Scientist: A histidine on Lactobacillus taiwanensis dihydrofolate reductase meets several residues of this nanobody's CDR3. I number both chains sequentially, without an antibody scheme.

The target: MLRFIWAEDEASYIGYQGRLPWHLPADMKHFKELTSDHVIVMGRKTFESFPGLLPKREHVILSTSPILQREYQDNPRVKIFSQIEQLRNWLGNHSNEIIDIIGGARLFEEFKNDVDVLQKTKIHHLFVGDTKMSDINYDDFKLFNIEKHSADNKNEFDYDFLEYKRIKK

The starting binder: QVQLVESGGGLVQPGGSLRLSCAASGFTFSNYIMNWYRQVPGQGLEWVTSIYIPGSTRYADSVKGRFTVSRDNPKSTVSLQMNSLKPEDTGVYYCMAAGGRVYSFEHWGQGTQVTVSS

In silico complex, binder last:
């Protein structure tokens, strides 16, 4: 099962200068709950933004970096593919697992026609952004669940957690 | 190693002013949202203000019009100008840096005491 996990604002911005435009602790908790004990798939820049490996997750990275390959070649929690075709073949052989594509924008665009489940956080504010989420055809999906949340002492904005599932014939 | 060091706290009379500073090191400061929180006696930790990467700001209702946050990216500092201070502003003030591409990581300072008393 292939899932997209992301947060976006009112204009579907997901980034500004390669970083999240917001800090929303509830979304951090939601991300951890969704991805724990699953495979997370990401680009090199996303992986390098982590201060270390995230606990309870297998990391799959699309990168041509030979330095990154050598650093993690013996780590069972890290798998690196240099070509998109290699990643596609690996995903096809692991279709019985929950696999979370977490970004960036290029990976979302590459797999938007293959994804089974959309886990979207909608933040009800317009931020300054320069990178938008890939144009997903929501006609191919059904809204399965929505959790609406109001701003609070720790979360400055209203936000929704939305789950969409691809419509099967 | 990531470090955030707050300074500028102290004792001040009601109606007075203080300027807090937070010096950051061990990370690329311009990539982080900078935040001030406070621990008020008898209350939990509360958000005071944030300054975002492009420079926009947000404030808690209790401090709007009295407090002003600013950042100096070349110097890796964030400042909080606190005017018209009230006894209820008494607390330990913490600087926090939040940032990431997908997951937001938090780094906290040790805090600086602000006491507003006659």
């Amino acid at each position: 099962m292939l899932r997209f996990i992301w947060a976006e604002d009112e204009a579907s911005y997901i980034g500004y200068q390669g970083r999240l435009p917001w800090h929303l602790p509830a979304d951090m908790k939601h991300f951890k709950e969704l991805t724990s004990d699953h495979v997370i798939v990401m680009g090199r820049k996303t992986f390098e933004s982590f201060p270390g490996l995230l606990p309870k997750r297998e990391h799959v990275i699309l990168s041509t970096s030979p330095i990154l390959q050598r650093e993690y070649q013996d780590n069972p929690r890290v798998k690196i593919f240099s070509q998109i075709e290699q990643l596609r073949n690996w995903l096809g052989n692991h279709s019985n697992e929950i696999i979370d594509i977490i970004g960036g924008a290029r990976l979302f665009e590459e797999f938007k026609n293959d994804v089974d489940v959309l886990q979207k956080t909608k933040i009800h504010h317009l931020f300054v952004g320069d990178t938008k989420m890939s144009d997903i055809n929501y006609d191919d999906f059904k809204l399965f669940n929505i959790e609406k949340h109001s701003a609070d002492n720790k979360n400055e904005f209203d936000y929704d957690f939305l789950e969409y599932k691809r419509i099967k014939k | 190693q990531v470090q955030l060091v707050e300074s500028g706290g102290g004792l001040v009379q009601p109606g007075g002013s203080l300027r807090l500073s937070c010096a950051a090191s061990g990370f690329t400061f311009s990539n982080y949202i900078m935040n001030w929180y406070r621990q008020v006696p008898g209350q939990g930790l509360e958000w005071v203000t944030s300054i975002y990467i492009p420079g926009s700001t947000r404030y808690a209702d209790s401090v709007k019009g009295r407090f002003t946050v600013s950042r100096d990216n070349p110097k890796s500092t964030v400042s909080l100008q606190m005017n018209s201070l009230k006894p209820e502003d008494t607390g330990v003030y913490y600087c926090m840096a939040a940032g990431g591409r997908v997951y937001s990581f938090e780094h906290w300072g040790q805090g600086t005491q602000v006491t507003v008393s006659s």

Colleague: That is the target's H23. Every structure and outcome here is computed, and none is measured.

Scientist: Binder V102, in CDR3, rests against target T46 and I102. What would you expect V102M to do to binding?

Colleague: Probably weaken it greatly. Methionine keeps both contacts and reaches target F108, so its extra length may crowd a space that suits valine.

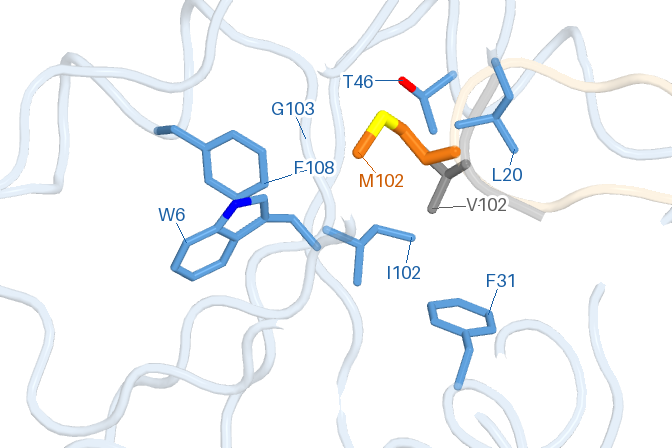
V102M near target T46, I102 and F108, with the old side chain gray, the new one orange and target residues blue. In every panel, a dashed line is a polar contact in that particular model; only those that persist from model to model count as bonds in the text.

Scientist: Binder I53 in CDR2 touches target Y16 and R19. In CDR3, G100 hydrogen-bonds backbone to backbone with target L20, and E106 bonds to H23. Are I53V, G100N and E106H likely to reinforce the interaction?

Colleague: No, likely undermine it badly. The candidate has no reliable pose, and no single edit can be blamed.

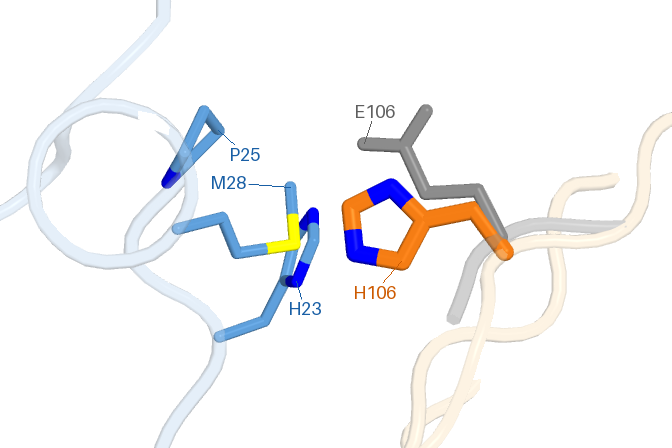
E106H near target H23, P25 and M28, overlaid on the incumbent's pose.

Scientist: In CDR1, N31 touches target R19 and I33 touches W22, while CDR2's P54 meets target Y16 and V128. Should N31E, I33M and P54F bind worse than the incumbent?

Colleague: Yes, far worse by prediction, with the placement uncertain. Added bulk or the loss of proline's rigidity could be responsible.

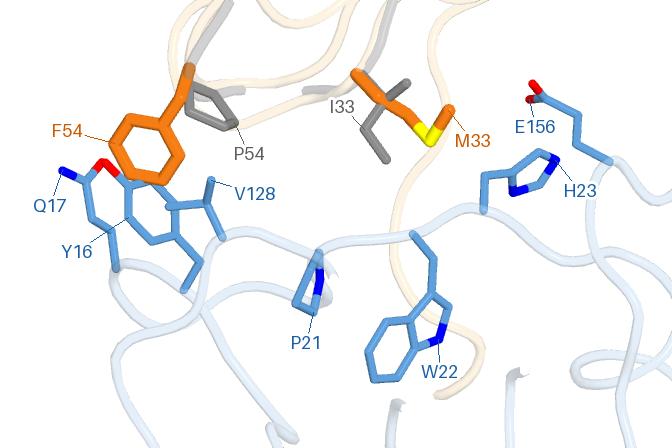
I33M and P54F near target Y16, W22 and V128, overlaid on the incumbent's pose.

Scientist: Binder R101 bonds to target G18's backbone and lies along R19, K45, T46 and S49. Its neighbor G100 holds L20. Are G100E and R101P expected to enhance or reduce affinity?

Colleague: Expected to reduce it sharply, and no convincing pose emerges. Losing glycine while adding proline may distort the loop.

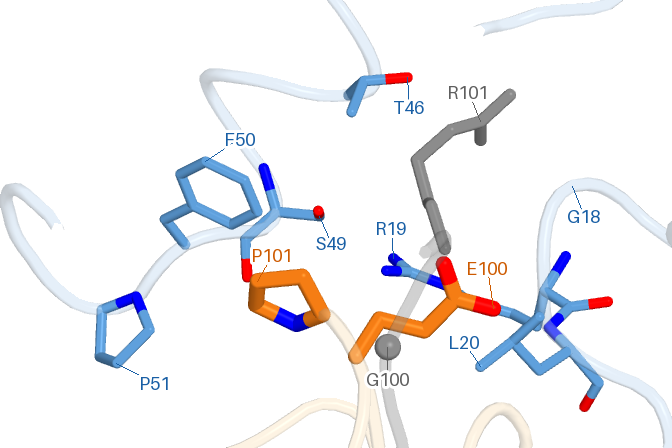
G100E and R101P near target G18, L20 and S49, overlaid on the incumbent's pose.

Scientist: CDR2's R58 forms a salt bridge with target E156 and leans on F157. What should R58N do to binding?

Colleague: Probably strengthen it, so this becomes the incumbent. Asparagine hydrogen-bonds to E156, and framework W47 gains a backbone bond with target N153. The shorter side chain may let that target loop settle closer.

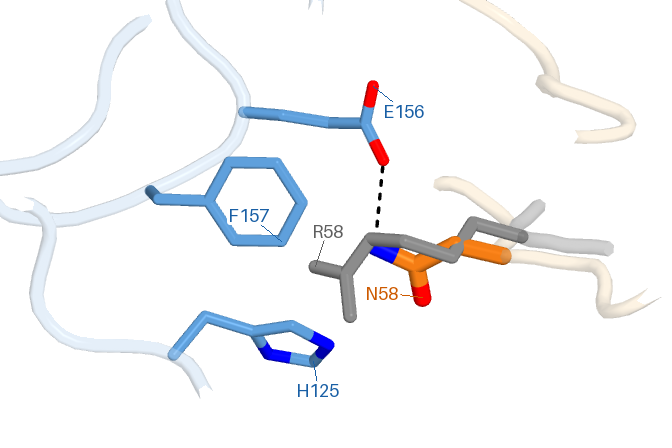
R58N near target E156 and F157.

Scientist: CDR2's Y52 touches target F127 and bonds to E156. CDR3's Y103 sits against target M28 and F31. Are Y52F and Y103L likely to reinforce the interaction?

Colleague: Yes, likely reinforced, and both carry forward. F52 gives up the hydrogen bond but adds target F157, while L103 adds F50 and L54. Both seem to suit their nonpolar surroundings, though this candidate cannot divide the credit.

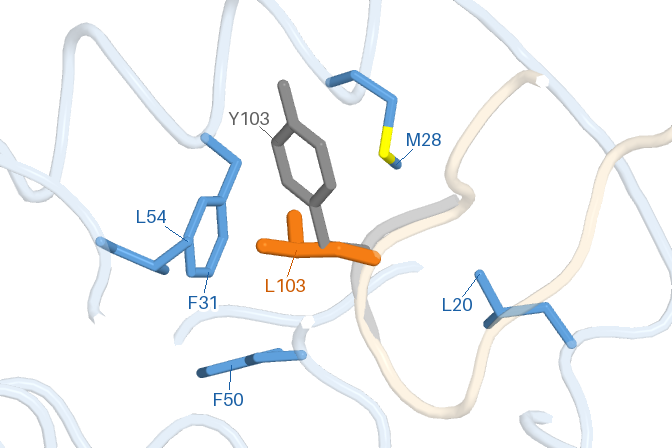
Y103L near target M28, F31, F50 and L54.

Scientist: CDR1's N35 only grazes target E156, and CDR3's F105 lies on target F50 and P51. Should N35K with F105Y bind worse than the incumbent?

Colleague: No, the prediction is about the same, so neither is kept. K35 bonds to H23 and pairs with E156's charge, and Y105 keeps the same partners. Binder W47 and S104 lose their bonds to N153 and H23, perhaps offsetting the gains.

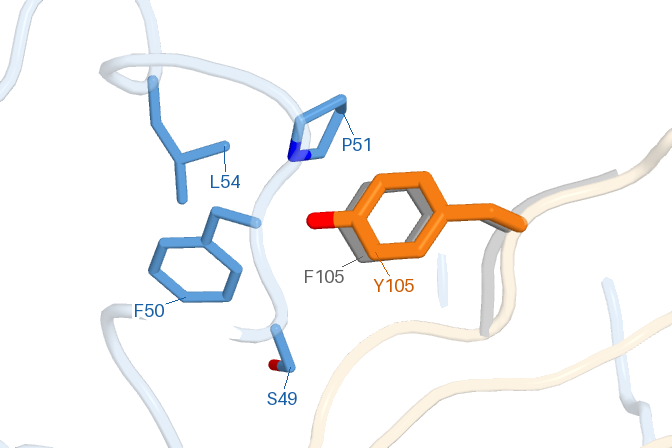
F105Y near target F50 and P51.

Scientist: Binder L103 touches target M28, F31, F50 and L54. Is L103Y expected to enhance or reduce affinity?

Colleague: Expected to reduce it. Tyrosine loses F50 and L54, which suggests that a compact aliphatic side chain fits this hydrophobic patch better.

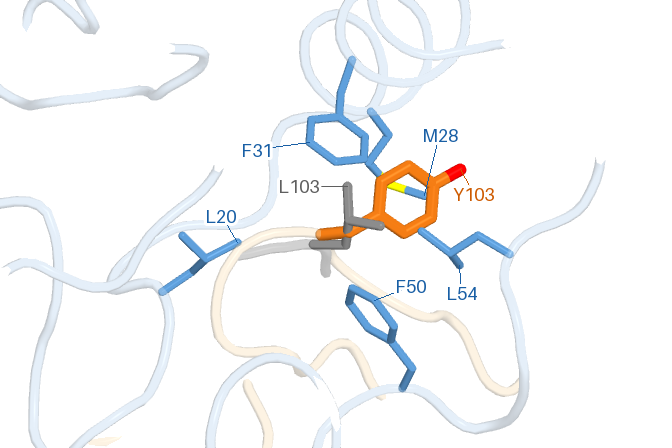
L103Y near target M28, F31, F50 and L54.

Scientist: Binder R101 still bonds to target G18 and lines K45, T46 and S49, though close to R19's like charge. What would you expect from R101S?

Colleague: Probably much weaker binding. Serine touches only S49, and binder V102 loses T46. Arginine's reach apparently outweighs any repulsion.

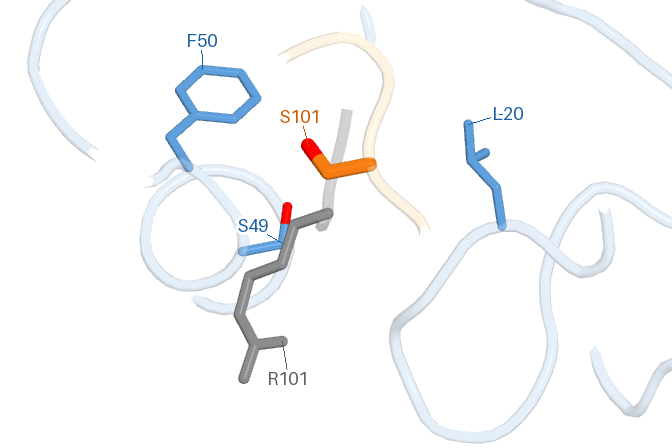
R101S near target L20, S49 and F50, with the incumbent overlaid on the candidate's pose.

Scientist: Binder P54 meets target Y16 and V128, R101 spans G18 to S49, and L103 occupies the hydrophobic patch. Are P54A, R101S and L103Y likely to reinforce the interaction?

Colleague: No, likely undermine it. A54 keeps its partners, S101 holds only S49, and Y103 shifts to target P51 and L54. The contacts do not explain why the drop is smaller than with R101S alone.

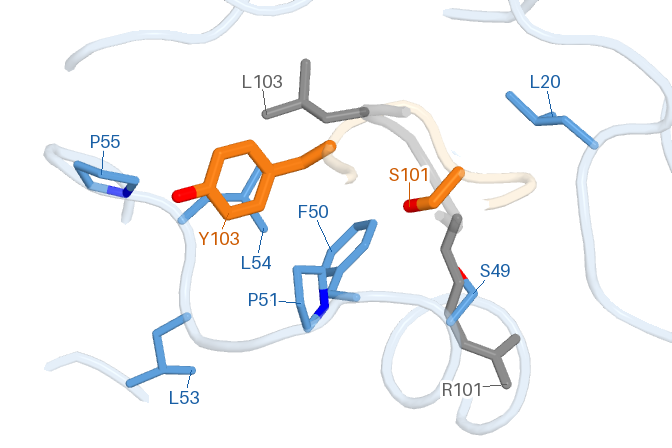
R101S and L103Y near target S49, P51 and L54, with the incumbent overlaid on the candidate's pose.

Scientist: Binder L103 and F105 share target F50, with F105 also on P51. Should L103Y with F105Y bind worse than the incumbent?

Colleague: Yes, it is predicted to be far worse. Y103 retains just F31 and F50, and Y105 just P51. The drop exceeds that of L103Y alone, so the two tyrosines may compete for room.

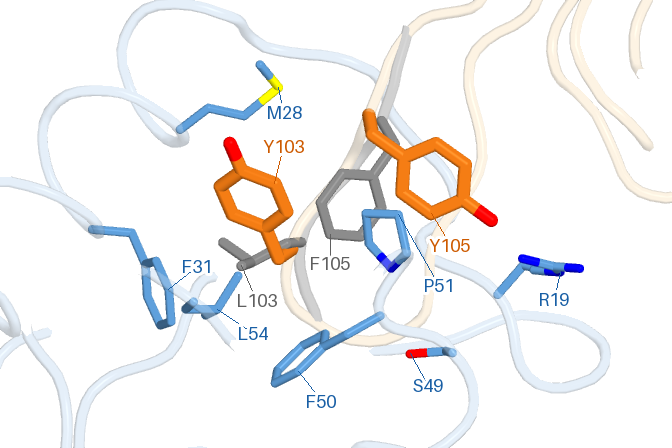
L103Y and F105Y near target F31, F50 and P51.

Scientist: Binder I33 rests on target W22, and N35 brushes E156. Are I33V and N35F expected to enhance or reduce affinity?

Colleague: Expected to reduce it greatly, leaving no dependable pose. A bulky ring may be unwelcome beside the glutamate, but valine could also contribute.

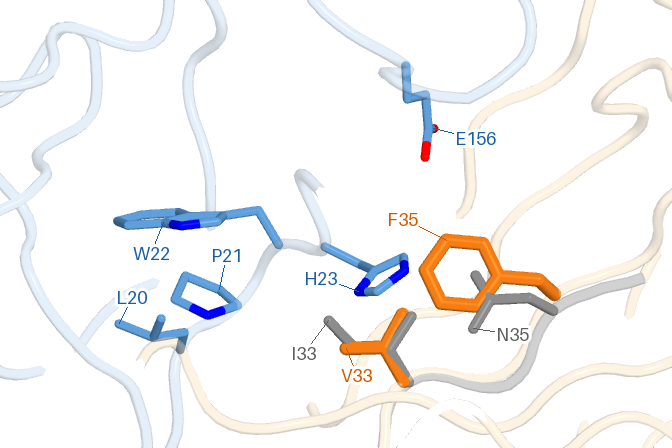
I33V and N35F near target W22, H23 and E156.

Scientist: Binder G100 holds target L20 through its backbone. What should G100A do to binding?

Colleague: Probably weaken it greatly. The backbone bond survives, so the contacts offer no explanation. The loop may need a shape that only glycine adopts easily.

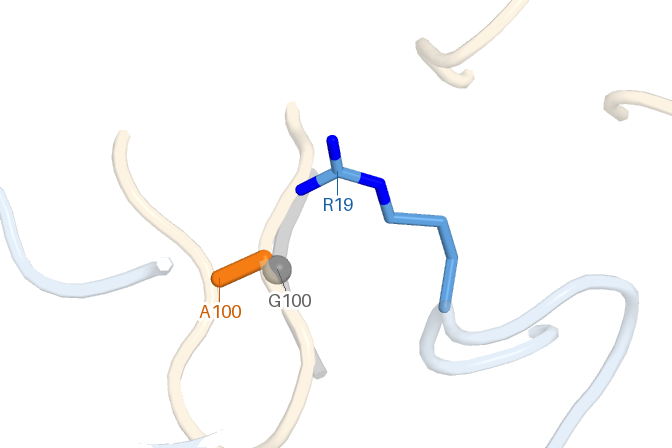
G100A near target R19.

Scientist: Back to binder L103, against target M28, F31, F50 and L54. Is L103I likely to reinforce the interaction?

Colleague: No, likely leave it about as is, and the incumbent stays. Isoleucine touches the same partners, as befits its similar size and chemistry.

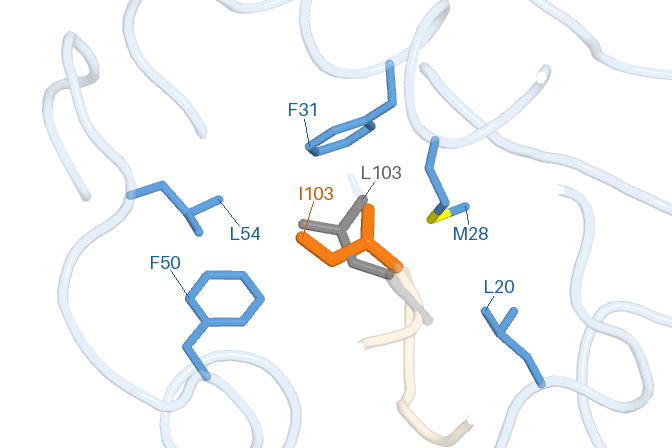
L103I near target M28, F31, F50 and L54.

Scientist: Binder N35 skims target E156, CDR2's S56 has no lasting contact, and L103 fills its patch. Should N35K, S56N and L103I bind worse than the incumbent?

Colleague: No, they should bind better, and all are kept. K35 bonds to H23's side chain and backbone and forms a salt bridge with E156. N56 grazes target V128, while I103 holds F31 and L54. Lysine's links are a plausible reason, but it brought no net gain alongside F105Y and is never tested alone.

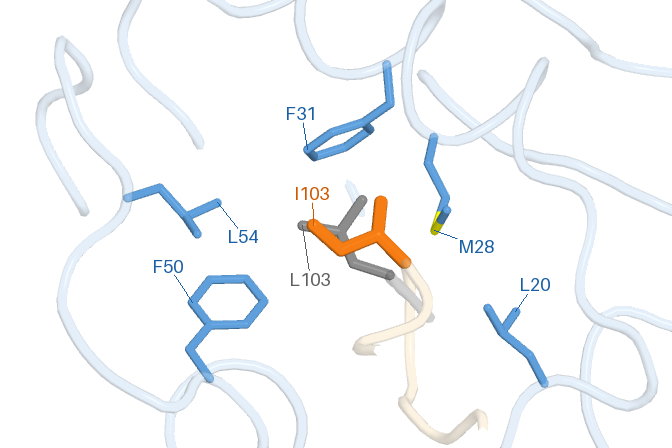
L103I near target F31 and L54, with M28 and F50 also drawn.

Scientist: Which design is best overall?

Colleague: That candidate, carrying N35K, Y52F, S56N, R58N and Y103I. It is predicted to bind far better than the start, with a confidently modelled interface.

Its sequence: QVQLVESGGGLVQPGGSLRLSCAASGFTFSNYIMKWYRQVPGQGLEWVTSIFIPGNTNYADSVKGRFTVSRDNPKSTVSLQMNSLKPEDTGVYYCMAAGGRVISFEHWGQGTQVTVSS

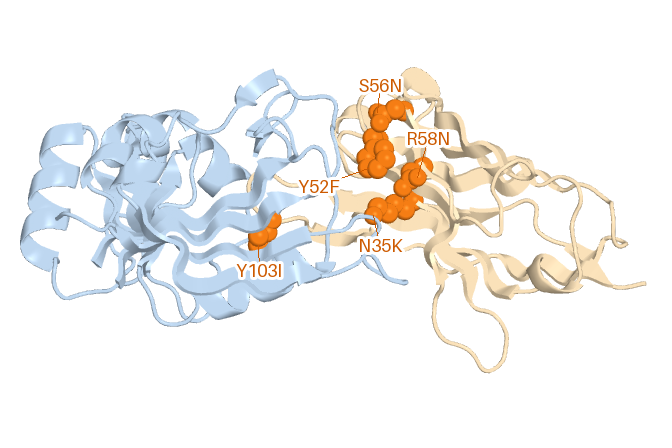
The final complex, with the target pale blue, the binder pale orange and side chains that differ from the start as orange spheres.

Scientist: What does this target want from a binder?

Colleague: The predictions favor a closely fitted CDR3: glycine at 100 by target L20, arginine at 101 reaching G18 and the K45 helix, valine at 102, and leucine or isoleucine at 103 against F31 and L54. The best design keeps F105 on target F50 and P51, and E106 on H23.

Around target E156, they favor asparagine at binder 58 and, with the evidence coming only from combined edits, lysine at 35 and phenylalanine at 52 against F127 and F157. They argue against enlarging binder 100 or 102, shortening 101, or putting tyrosine at 103, especially beside another at 105.